The target is an NYN domain-containing protein from Yersinia.

Target sequence: MHWILLCGVDGDFMNAPIWAKRLAIIDCKKVFWDGMRKFQDEGGNELVLSDRFEGDYQLLAERRLVPMKTNKRISG

Starting antibody Fv, with heavy chain (HC) and light chain (LC) each numbered sequentially: VH: EVHLVESGGALVKPGGSLKLSCAASGFTFSLAEMSWVRQTPDKRLEWVATIDEDGSYTYYPDSVKGQFTISRDNAKNTLYLQMSSLKSEDTAMYYCSIDWEFIFDYWGQGTSVTVSS VL: DVLMTQTPLSLPVSLGDQASISCKSSQSSLLSYLNSSPEWYLQKPGQSPKLLVYKASILESGVPDRFSGSGSGTDFTLKISRVEAEDLGTYYCFQSRRFRGAFGGGTKLEIK

Predicted structure:
């Protein structure tokens, strides 16, 4: 498994928990987010943002976890 | 390469229970979110459960909430779906899949569940 | 819950035709925090579904560029610029919102 960066820069996830898929600003705070119900601030504190499920946010970075590729060759 | 192999599908009477398994290999299972998606005989697809990488959060549609329980054993690289109070409308092919924010990246071959008198 | 209405139910084509499949959401995707743009899946006969497009318009790795996804709000479209035999099967859209999601009813792409 390895990360593919969809937007942002690699340093945006330097201190991210391994489950984080997004870095965003929600309520003027930078948070790591799994895109679902998991949120954590930059200090490592778990956050509960249930009243913000319909709210706006600013996406700063996003990454996707994908399986490792096998070697690819043009020859058959 | 990713392999997902579902098992445990059976013919079951209404009101019965069944536990499905999904054996995973070719990726780091403990880093992946996982889902169950079913396909009914009319070929409609329905998402039925999602679990995060360590089991801290589970997600269900209202149609199966309280009836189905998704779980995982990361030491055995296995995903489960416990189904109870089964009804004829639960008849389907059940697929497990790797999940990325409700994007179903990889799918198994499915296991067949038939609920019939 | 989200309701996805997919049209047409059946789309007969000749090889080389352009094909267009529509998916309409019962709920707006304007609330970006909790919504995703639709995904598109292809299920070939006898196979499991396979991801083609995610986030409305991004092609999954290995998907030919004759496929394109587009749309906004509640209306989304998958297009195939020149249908090939390997493209035949049933196409499904999917959208999630508020930790729930729904598939469209499917569109069978088949030879006339």
């Amino acid at each position: 498994m390895h990360w593919i960066l969809l937007c942002g820069v690699d340093g945006d996830f330097m201190n991210a928990p391994i489950w984080a898929k997004r870095l965003a600003i929600i309520d003027c705070k930078k948070v790591f987010w799994d895109g679902m119900r998991k949120f954590q601030d930059e200090g490592g504190n778990e956050l509960v943002l249930s009243d913000r499920f319909e709210g706006d946010y600013q996406l700063l970075a996003e990454r996707r976890l994908v399986p490792m590729k096998t070697n690819k060759r043009i020859s058959g | 390469e990713v392999h997902l192999v579902e098992s445990g599908g059976a013919l079951v009477k209404p009101g019965g229970s069944l536990k499905l398994s999904c054996a995973a290999s070719g990726f780091t299972f403990s880093l992946a979110e996982m889902s169950w998606v079913r396909q009914t005989p009319d070929k409609r697809l329905e998402w039925v459960a999602t679990i995060d990488e360590d089991g801290s959060y589970t997600y269900y549609p209202d149609s199966v909430k309280g009836q189905f329980t998704i779980s995982r054993d990361n030491a055995k690289n296995t995903l489960y779906l416990q189904m109870s109070s089964l009804k004829s409308e639960d008849t389907a092919m059940y697929y497990c899949s790797i999940d990325w924010e409700f994007i179903f990246d990889y799918w198994g071959q499915g296991t067949s569940v038939t609920v019939s008198s | 819950d989200v309701l996805m209405t997919q049209t047409p139910l059946s789309l007969p084509v000749s090889l080389g035709d352009q094909a267009s499949i529509s998916c309409k959401s019962s709920q707006s995707s304007l609330l970006s925090y909790l919504n995703s743009s639709p995904e598109w899946y292809l299920q070939k006969p006898g196979q499991s579904p396979k991801l083609l497009v995610y986030k409305a318009s991004i092609l999954e790795s290995g998907v030919p560029d004759r496929f394109s996804g587009s749309g906004s709000g509640t209306d989304f479209t998958l297009k195939i610029s020149r249908v090939e035999a390997e493209d035949l099967g049933t196409y499904y859209c999917f959208q999630s919102r508020r930790f729930r999601g729904a598939f469209g009813g499917g569109t069978k792409l088949e030879i006339k």

Every structure and binding effect described here is a computational prediction, not a measurement.

## Candidate 1: HC Y59Q

Q: HC Y59, in CDR-H2, rests against target M36 and R37 and hydrogen-bonds to the R37 backbone. Compared with the template (the best design so far), does HC Y59Q improve predicted binding?

A: No, predicted binding declines sharply. No reliable bound structure emerges, but flexible glutamine is probably a poor substitute for a broad ring against this target loop.

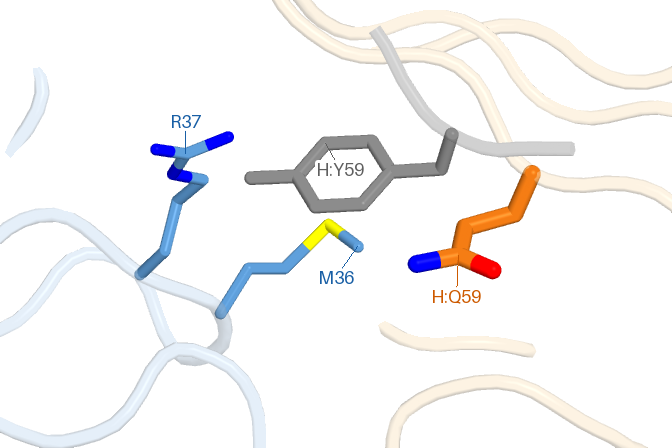
HC Y59Q beside target M36 and R37, with the old side chain gray, the new one orange and target residues blue. The close-ups each come from a single predicted structure, whose polar contacts are dashed; the text counts only contacts that most of the models share.

## Candidate 2: LC R98M and F99K

Q: In CDR-L3, LC R98 forms a salt bridge with target E54, and LC F99 lies against target M36 and R37. Will the target be bound less tightly after LC R98M and F99K?

A: Yes, far less tightly, by prediction. The complex cannot be placed with confidence. Losing the salt bridge could hurt, as could putting lysine near positive R37.

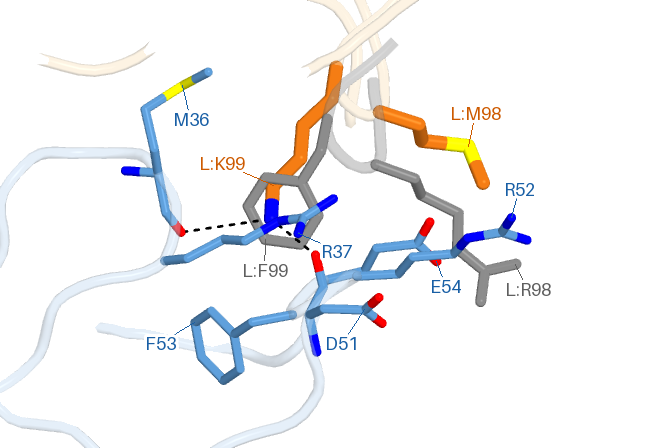
LC R98M and F99K with target M36, R37 and E54.

## Candidate 3: HC Y59F and W100G

Q: HC Y59 contacts target M36 and R37, while HC W100, in CDR-H3, packs against target L6, K21 and R64. How would binding shift with HC Y59F and W100G?

A: It is predicted to weaken. Phenylalanine keeps only M36, glycine makes no lasting contact, and the binder moves. Removing tryptophan's large surface looks costly, though the lost tyrosine hydroxyl may matter too.

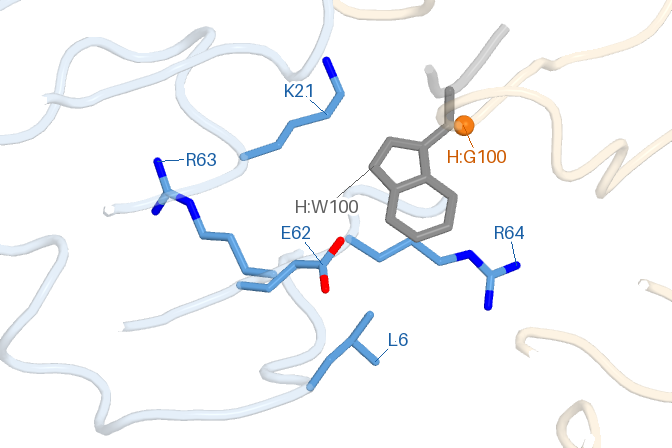
HC W100G with target L6, K21 and R64.

## Candidate 4: HC E101M

Q: HC E101, in CDR-H3, touches target K21 and G35 and pairs with R22, but sits near negative E62. Does HC E101M reduce the binder's hold?

A: No, the predicted hold becomes firmer. Methionine packs against target K21, R22, D34, G35 and E62, and HC W100 gains packing and a backbone hydrogen bond with target R63. A neutral chain probably suits these mixed charges, covering their hydrocarbon portions without repelling E62. This becomes the template.

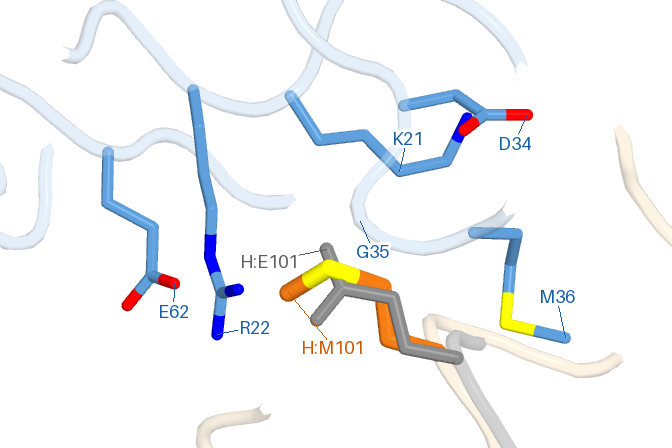
HC E101M among target K21, R22, D34, G35 and E62.

## Candidate 5: HC D105E

Q: HC D105, in CDR-H3, forms a salt bridge with target R64. What is the expected effect of HC D105E?

A: Essentially no effect on binding is expected. Glutamate keeps the bridge and adds packing against R64, so either acid seems to serve. The template keeps aspartate.

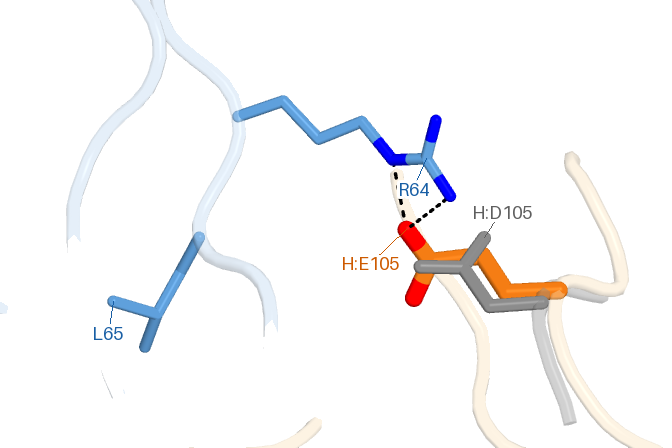
HC D105E beside target R64 and L65.

## Candidate 6: HC Y59T

Q: In the current template, HC Y59 still leans on target M36 and R37. Can HC Y59T be regarded as beneficial?

A: No, it is predicted to be detrimental. Threonine hydrogen-bonds to R37 but gives up the packing. As with glutamine, a polar group apparently cannot replace the ring.

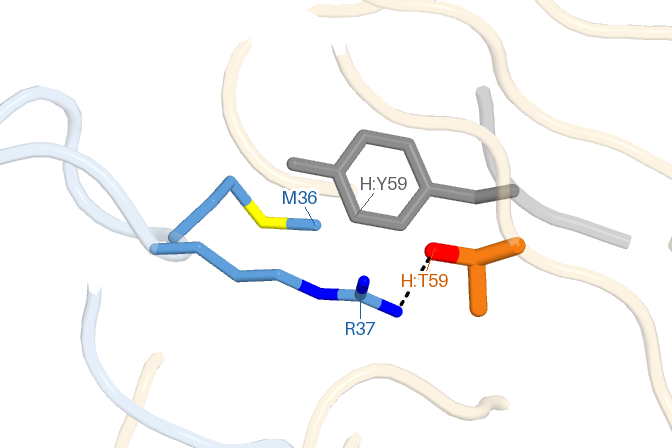
HC Y59T beside target M36 and R37.

## Candidate 7: HC L31Y

Q: HC L31, in CDR-H1, sits against target I18 and L65. Does HC L31Y improve on the template?

A: No, predicted binding is on a par. Tyrosine covers the same hydrophobic residues, which seem to accept either side chain. Meanwhile, HC E53 trades target K38 for K21 and W19. The mutation is not kept.

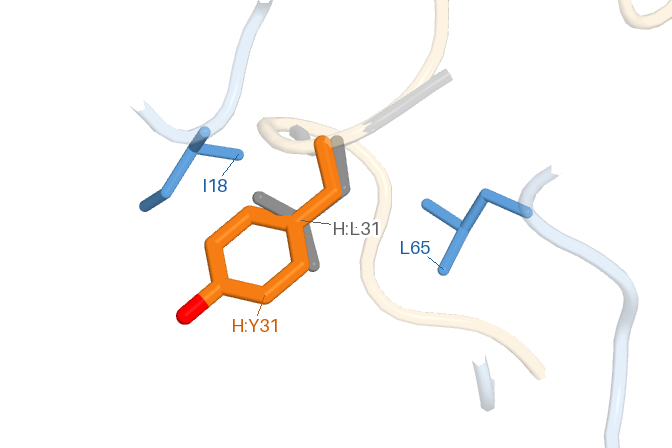
HC L31Y beside target I18 and L65.

## Candidate 8: HC E33A and S56K

Q: HC E33, in CDR-H1, pairs with target K21 but lies near negative D34. HC S56, in CDR-H2, has no regular partner. Will the target be bound less tightly after HC E33A and S56K?

A: No, more tightly, according to the prediction. Alanine makes no stable contact, lysine forms a salt bridge with target E46, and HC E53 leaves target K38 for K21 and W19. Relieved repulsion from D34 and the new bridge are both plausible causes, and neither mutation is tested alone. Both join HC E101M in the template.

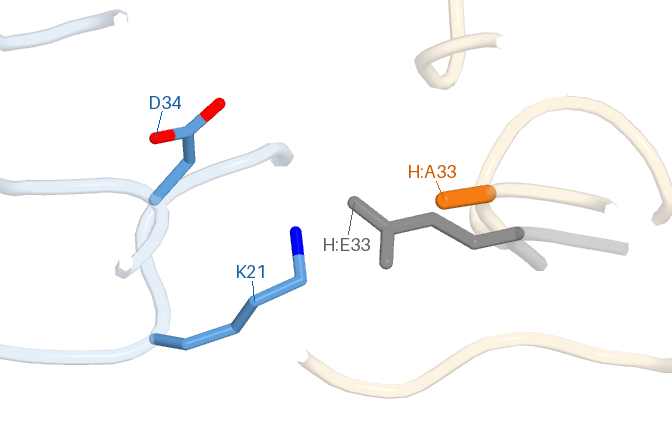
HC E33A beside target K21 and D34.

## Candidate 9: LC Y54D

Q: Framework residue LC Y54 only grazes target L6 and R64. How would binding shift with LC Y54D?

A: It would likely weaken, by prediction. Aspartate forms a salt bridge with R64, but the binder shifts and HC W100 loses target L6 and E62. The new bridge seems not to repay the disturbed packing.

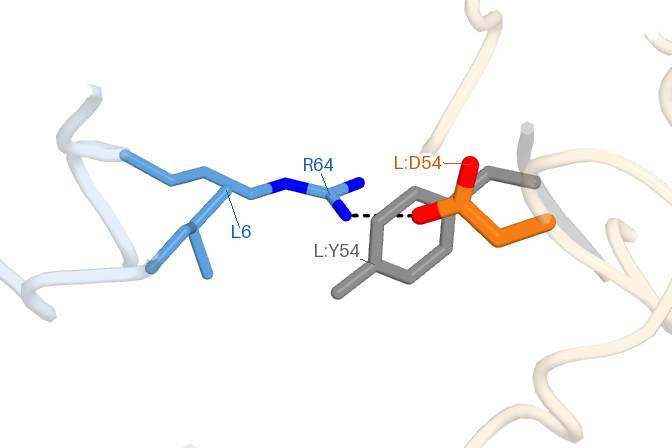
LC Y54D near target L6 and R64.

## Candidate 10: LC Y54K

Q: Starting again from LC Y54 and its light touch on target L6 and R64, does LC Y54K reduce the hold?

A: Yes, the predicted hold is reduced. Lysine puts positive charge near R64, and HC W100 loses its packing against target R63. Since both charges fare worse, the tyrosine may help by supporting the tryptophan's fit.

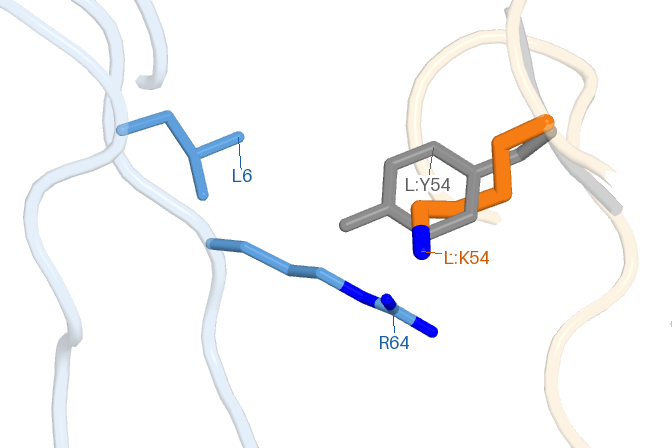
LC Y54K near target L6 and R64.

## Candidate 11: HC Y59G and LC R97T

Q: HC Y59 packs against target M36 and R37 and bonds to the R37 backbone. LC R97, in CDR-L3, pairs with target E54. What is the expected effect of HC Y59G with LC R97T?

A: They are expected to diminish binding. Neither new residue keeps a contact, the binder moves, and LC F99 loses target M36. The missing ring fits earlier results, though the lost salt bridge may also contribute.

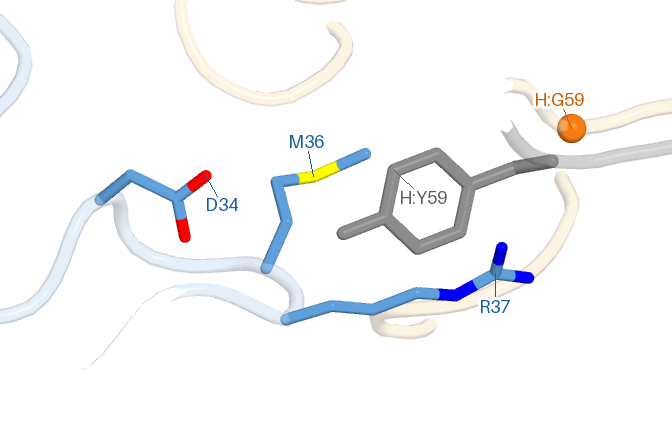
HC Y59G with target D34, M36 and R37.

## Candidate 12: HC F27Y and LC F99Y

Q: HC F27, in CDR-H1, touches target M1, while LC F99 meets target M36, R37 and D51. Can HC F27Y with LC F99Y be regarded as beneficial?

A: No, the pair is predicted to be inconsequential. The tyrosines retain M1, M36 and R37, though D51 drops away. Keeping the rings probably preserves what matters. The template stays.

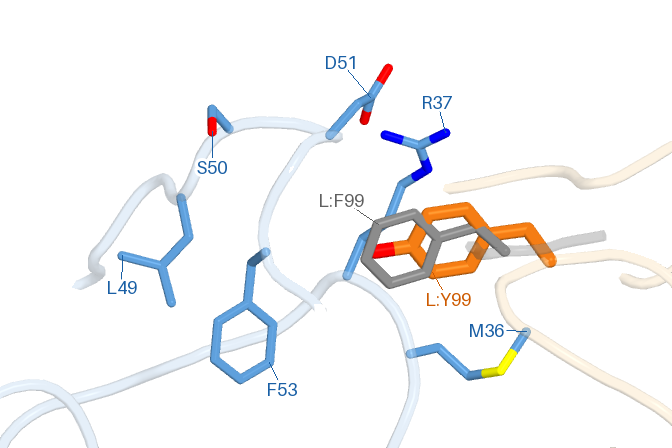
LC F99Y with target M36, R37 and D51.

## Candidate 13: HC E53D and M101D

Q: HC E53, in CDR-H2, touches target W19 and pairs with K21. HC M101 packs against target K21, R22, D34 and G35. Do HC E53D and M101D improve on the template?

A: No, predicted binding declines steeply. HC D53 pairs with target K38 instead, and HC D101 bridges to R22 but lies near E62. The binder shifts, and HC W100 loses target E62 and R63. Renewed repulsion is a likely factor, though the mutations cannot be separated.

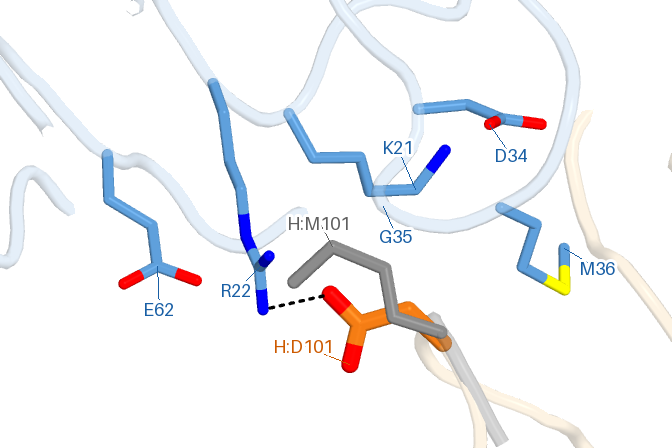
HC M101D among target K21, R22, D34, G35 and E62.

## Candidate 14: HC Y57F

Q: HC Y57, in CDR-H2, lies against target K38 and V48. Will the target be bound less tightly after HC Y57F?

A: No, about equally tightly in the prediction. Phenylalanine keeps the same contacts, suggesting that the hydroxyl is dispensable. The template retains tyrosine.

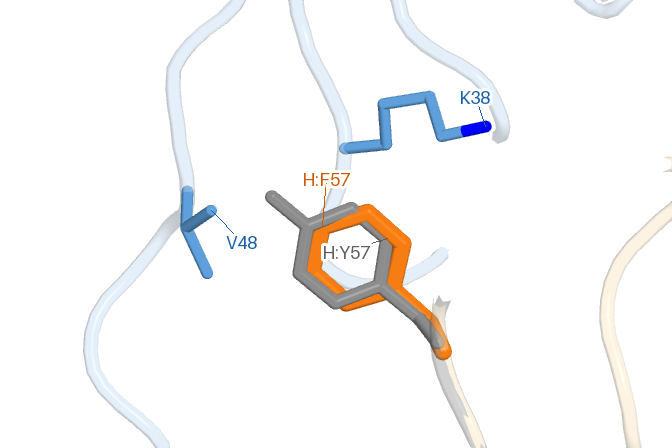
HC Y57F beside target K38 and V48.

## Candidate 15: HC Y106S and LC L30V

Q: HC Y106, in CDR-H3, rests on target P67, while LC L30, in CDR-L1, has no consistent partner. How would binding shift with HC Y106S and LC L30V?

A: Predicted binding hardly shifts. Neither new residue engages the target. The P67 contact may be minor, or offset as HC D105 packs against target R64 and LC R98 bonds to the target D51 backbone. Neither mutation is kept.

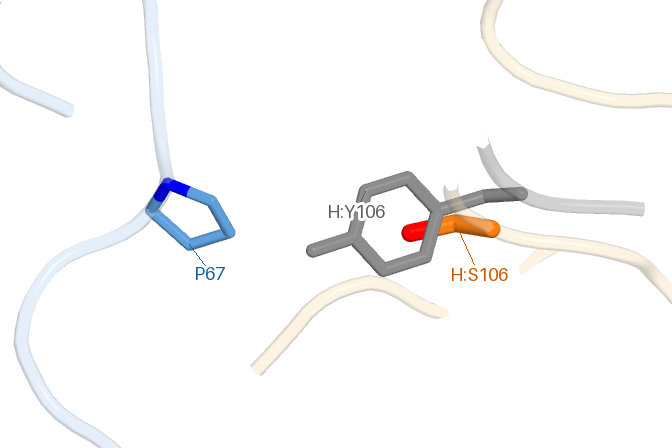
HC Y106S beside target P67.

## Candidate 16: HC E53D and M101E

Q: HC E53 contacts target W19 and K21, and HC M101 covers target K21, R22, D34 and G35. Do HC E53D and M101E reduce the hold?

A: Yes, the predicted hold is reduced, though less severely than in candidate 13. HC D53 again turns to target K38, while HC E101 pairs with R22 near E62. The binder moves, and HC W100 loses target K21, E62 and R63. Glutamate packs against target D34, which aspartate misses, so its extra length may soften the loss.

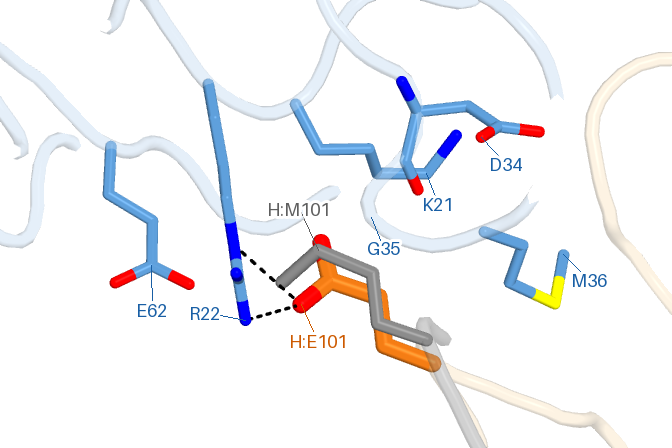
HC M101E among target K21, R22, D34, G35 and E62.

## The overall best

Candidate 8, carrying HC E33A, S56K and E101M, is predicted to bind far better than the starting design. Confidence in its modelled interface is moderate.

Final sequence: VH: EVHLVESGGALVKPGGSLKLSCAASGFTFSLAAMSWVRQTPDKRLEWVATIDEDGKYTYYPDSVKGQFTISRDNAKNTLYLQMSSLKSEDTAMYYCSIDWMFIFDYWGQGTSVTVSS VL: DVLMTQTPLSLPVSLGDQASISCKSSQSSLLSYLNSSPEWYLQKPGQSPKLLVYKASILESGVPDRFSGSGSGTDFTLKISRVEAEDLGTYYCFQSRRFRGAFGGGTKLEIK

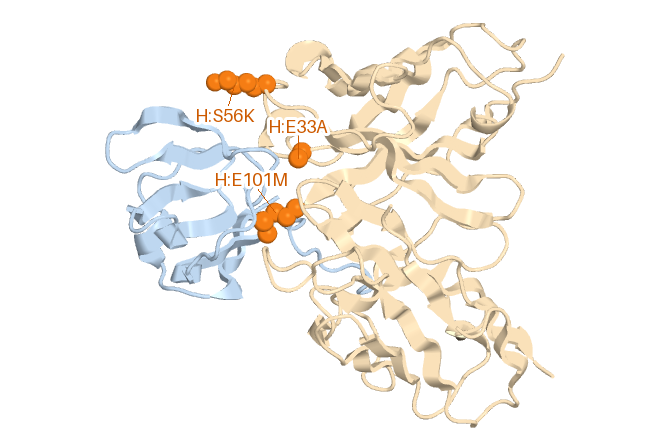
The final complex, with the target pale blue, the binder pale orange and side chains that differ from the start as orange spheres.

## What this target wants

The predictions favor a neutral, flexible side chain at HC 101, where methionine spans the target's mixed charges around K21, R22, D34 and E62. Every design they favor keeps HC W100 against target L6, K21 and R64. At the target's M36 and R37 loop they favor aromatic rings: tyrosine at HC 59, and phenylalanine or tyrosine at LC 99.

Around that packing, the best design pairs HC K56 with target E46, HC D105 with R64, HC E53 with K21, and LC R97 and R98 with E54. The lysine at HC 56 is favored together with alanine at HC 33. There appears to be room for leucine or tyrosine at HC 31, either ring at HC 27 and 57, either acid at HC 105, and a small residue at HC 106.

The predictions argue against an acid at HC 101, a small or non-aromatic polar residue at HC 59, and either charge at LC 54. On this target, they favor preserving close packing over adding a salt bridge that disturbs it.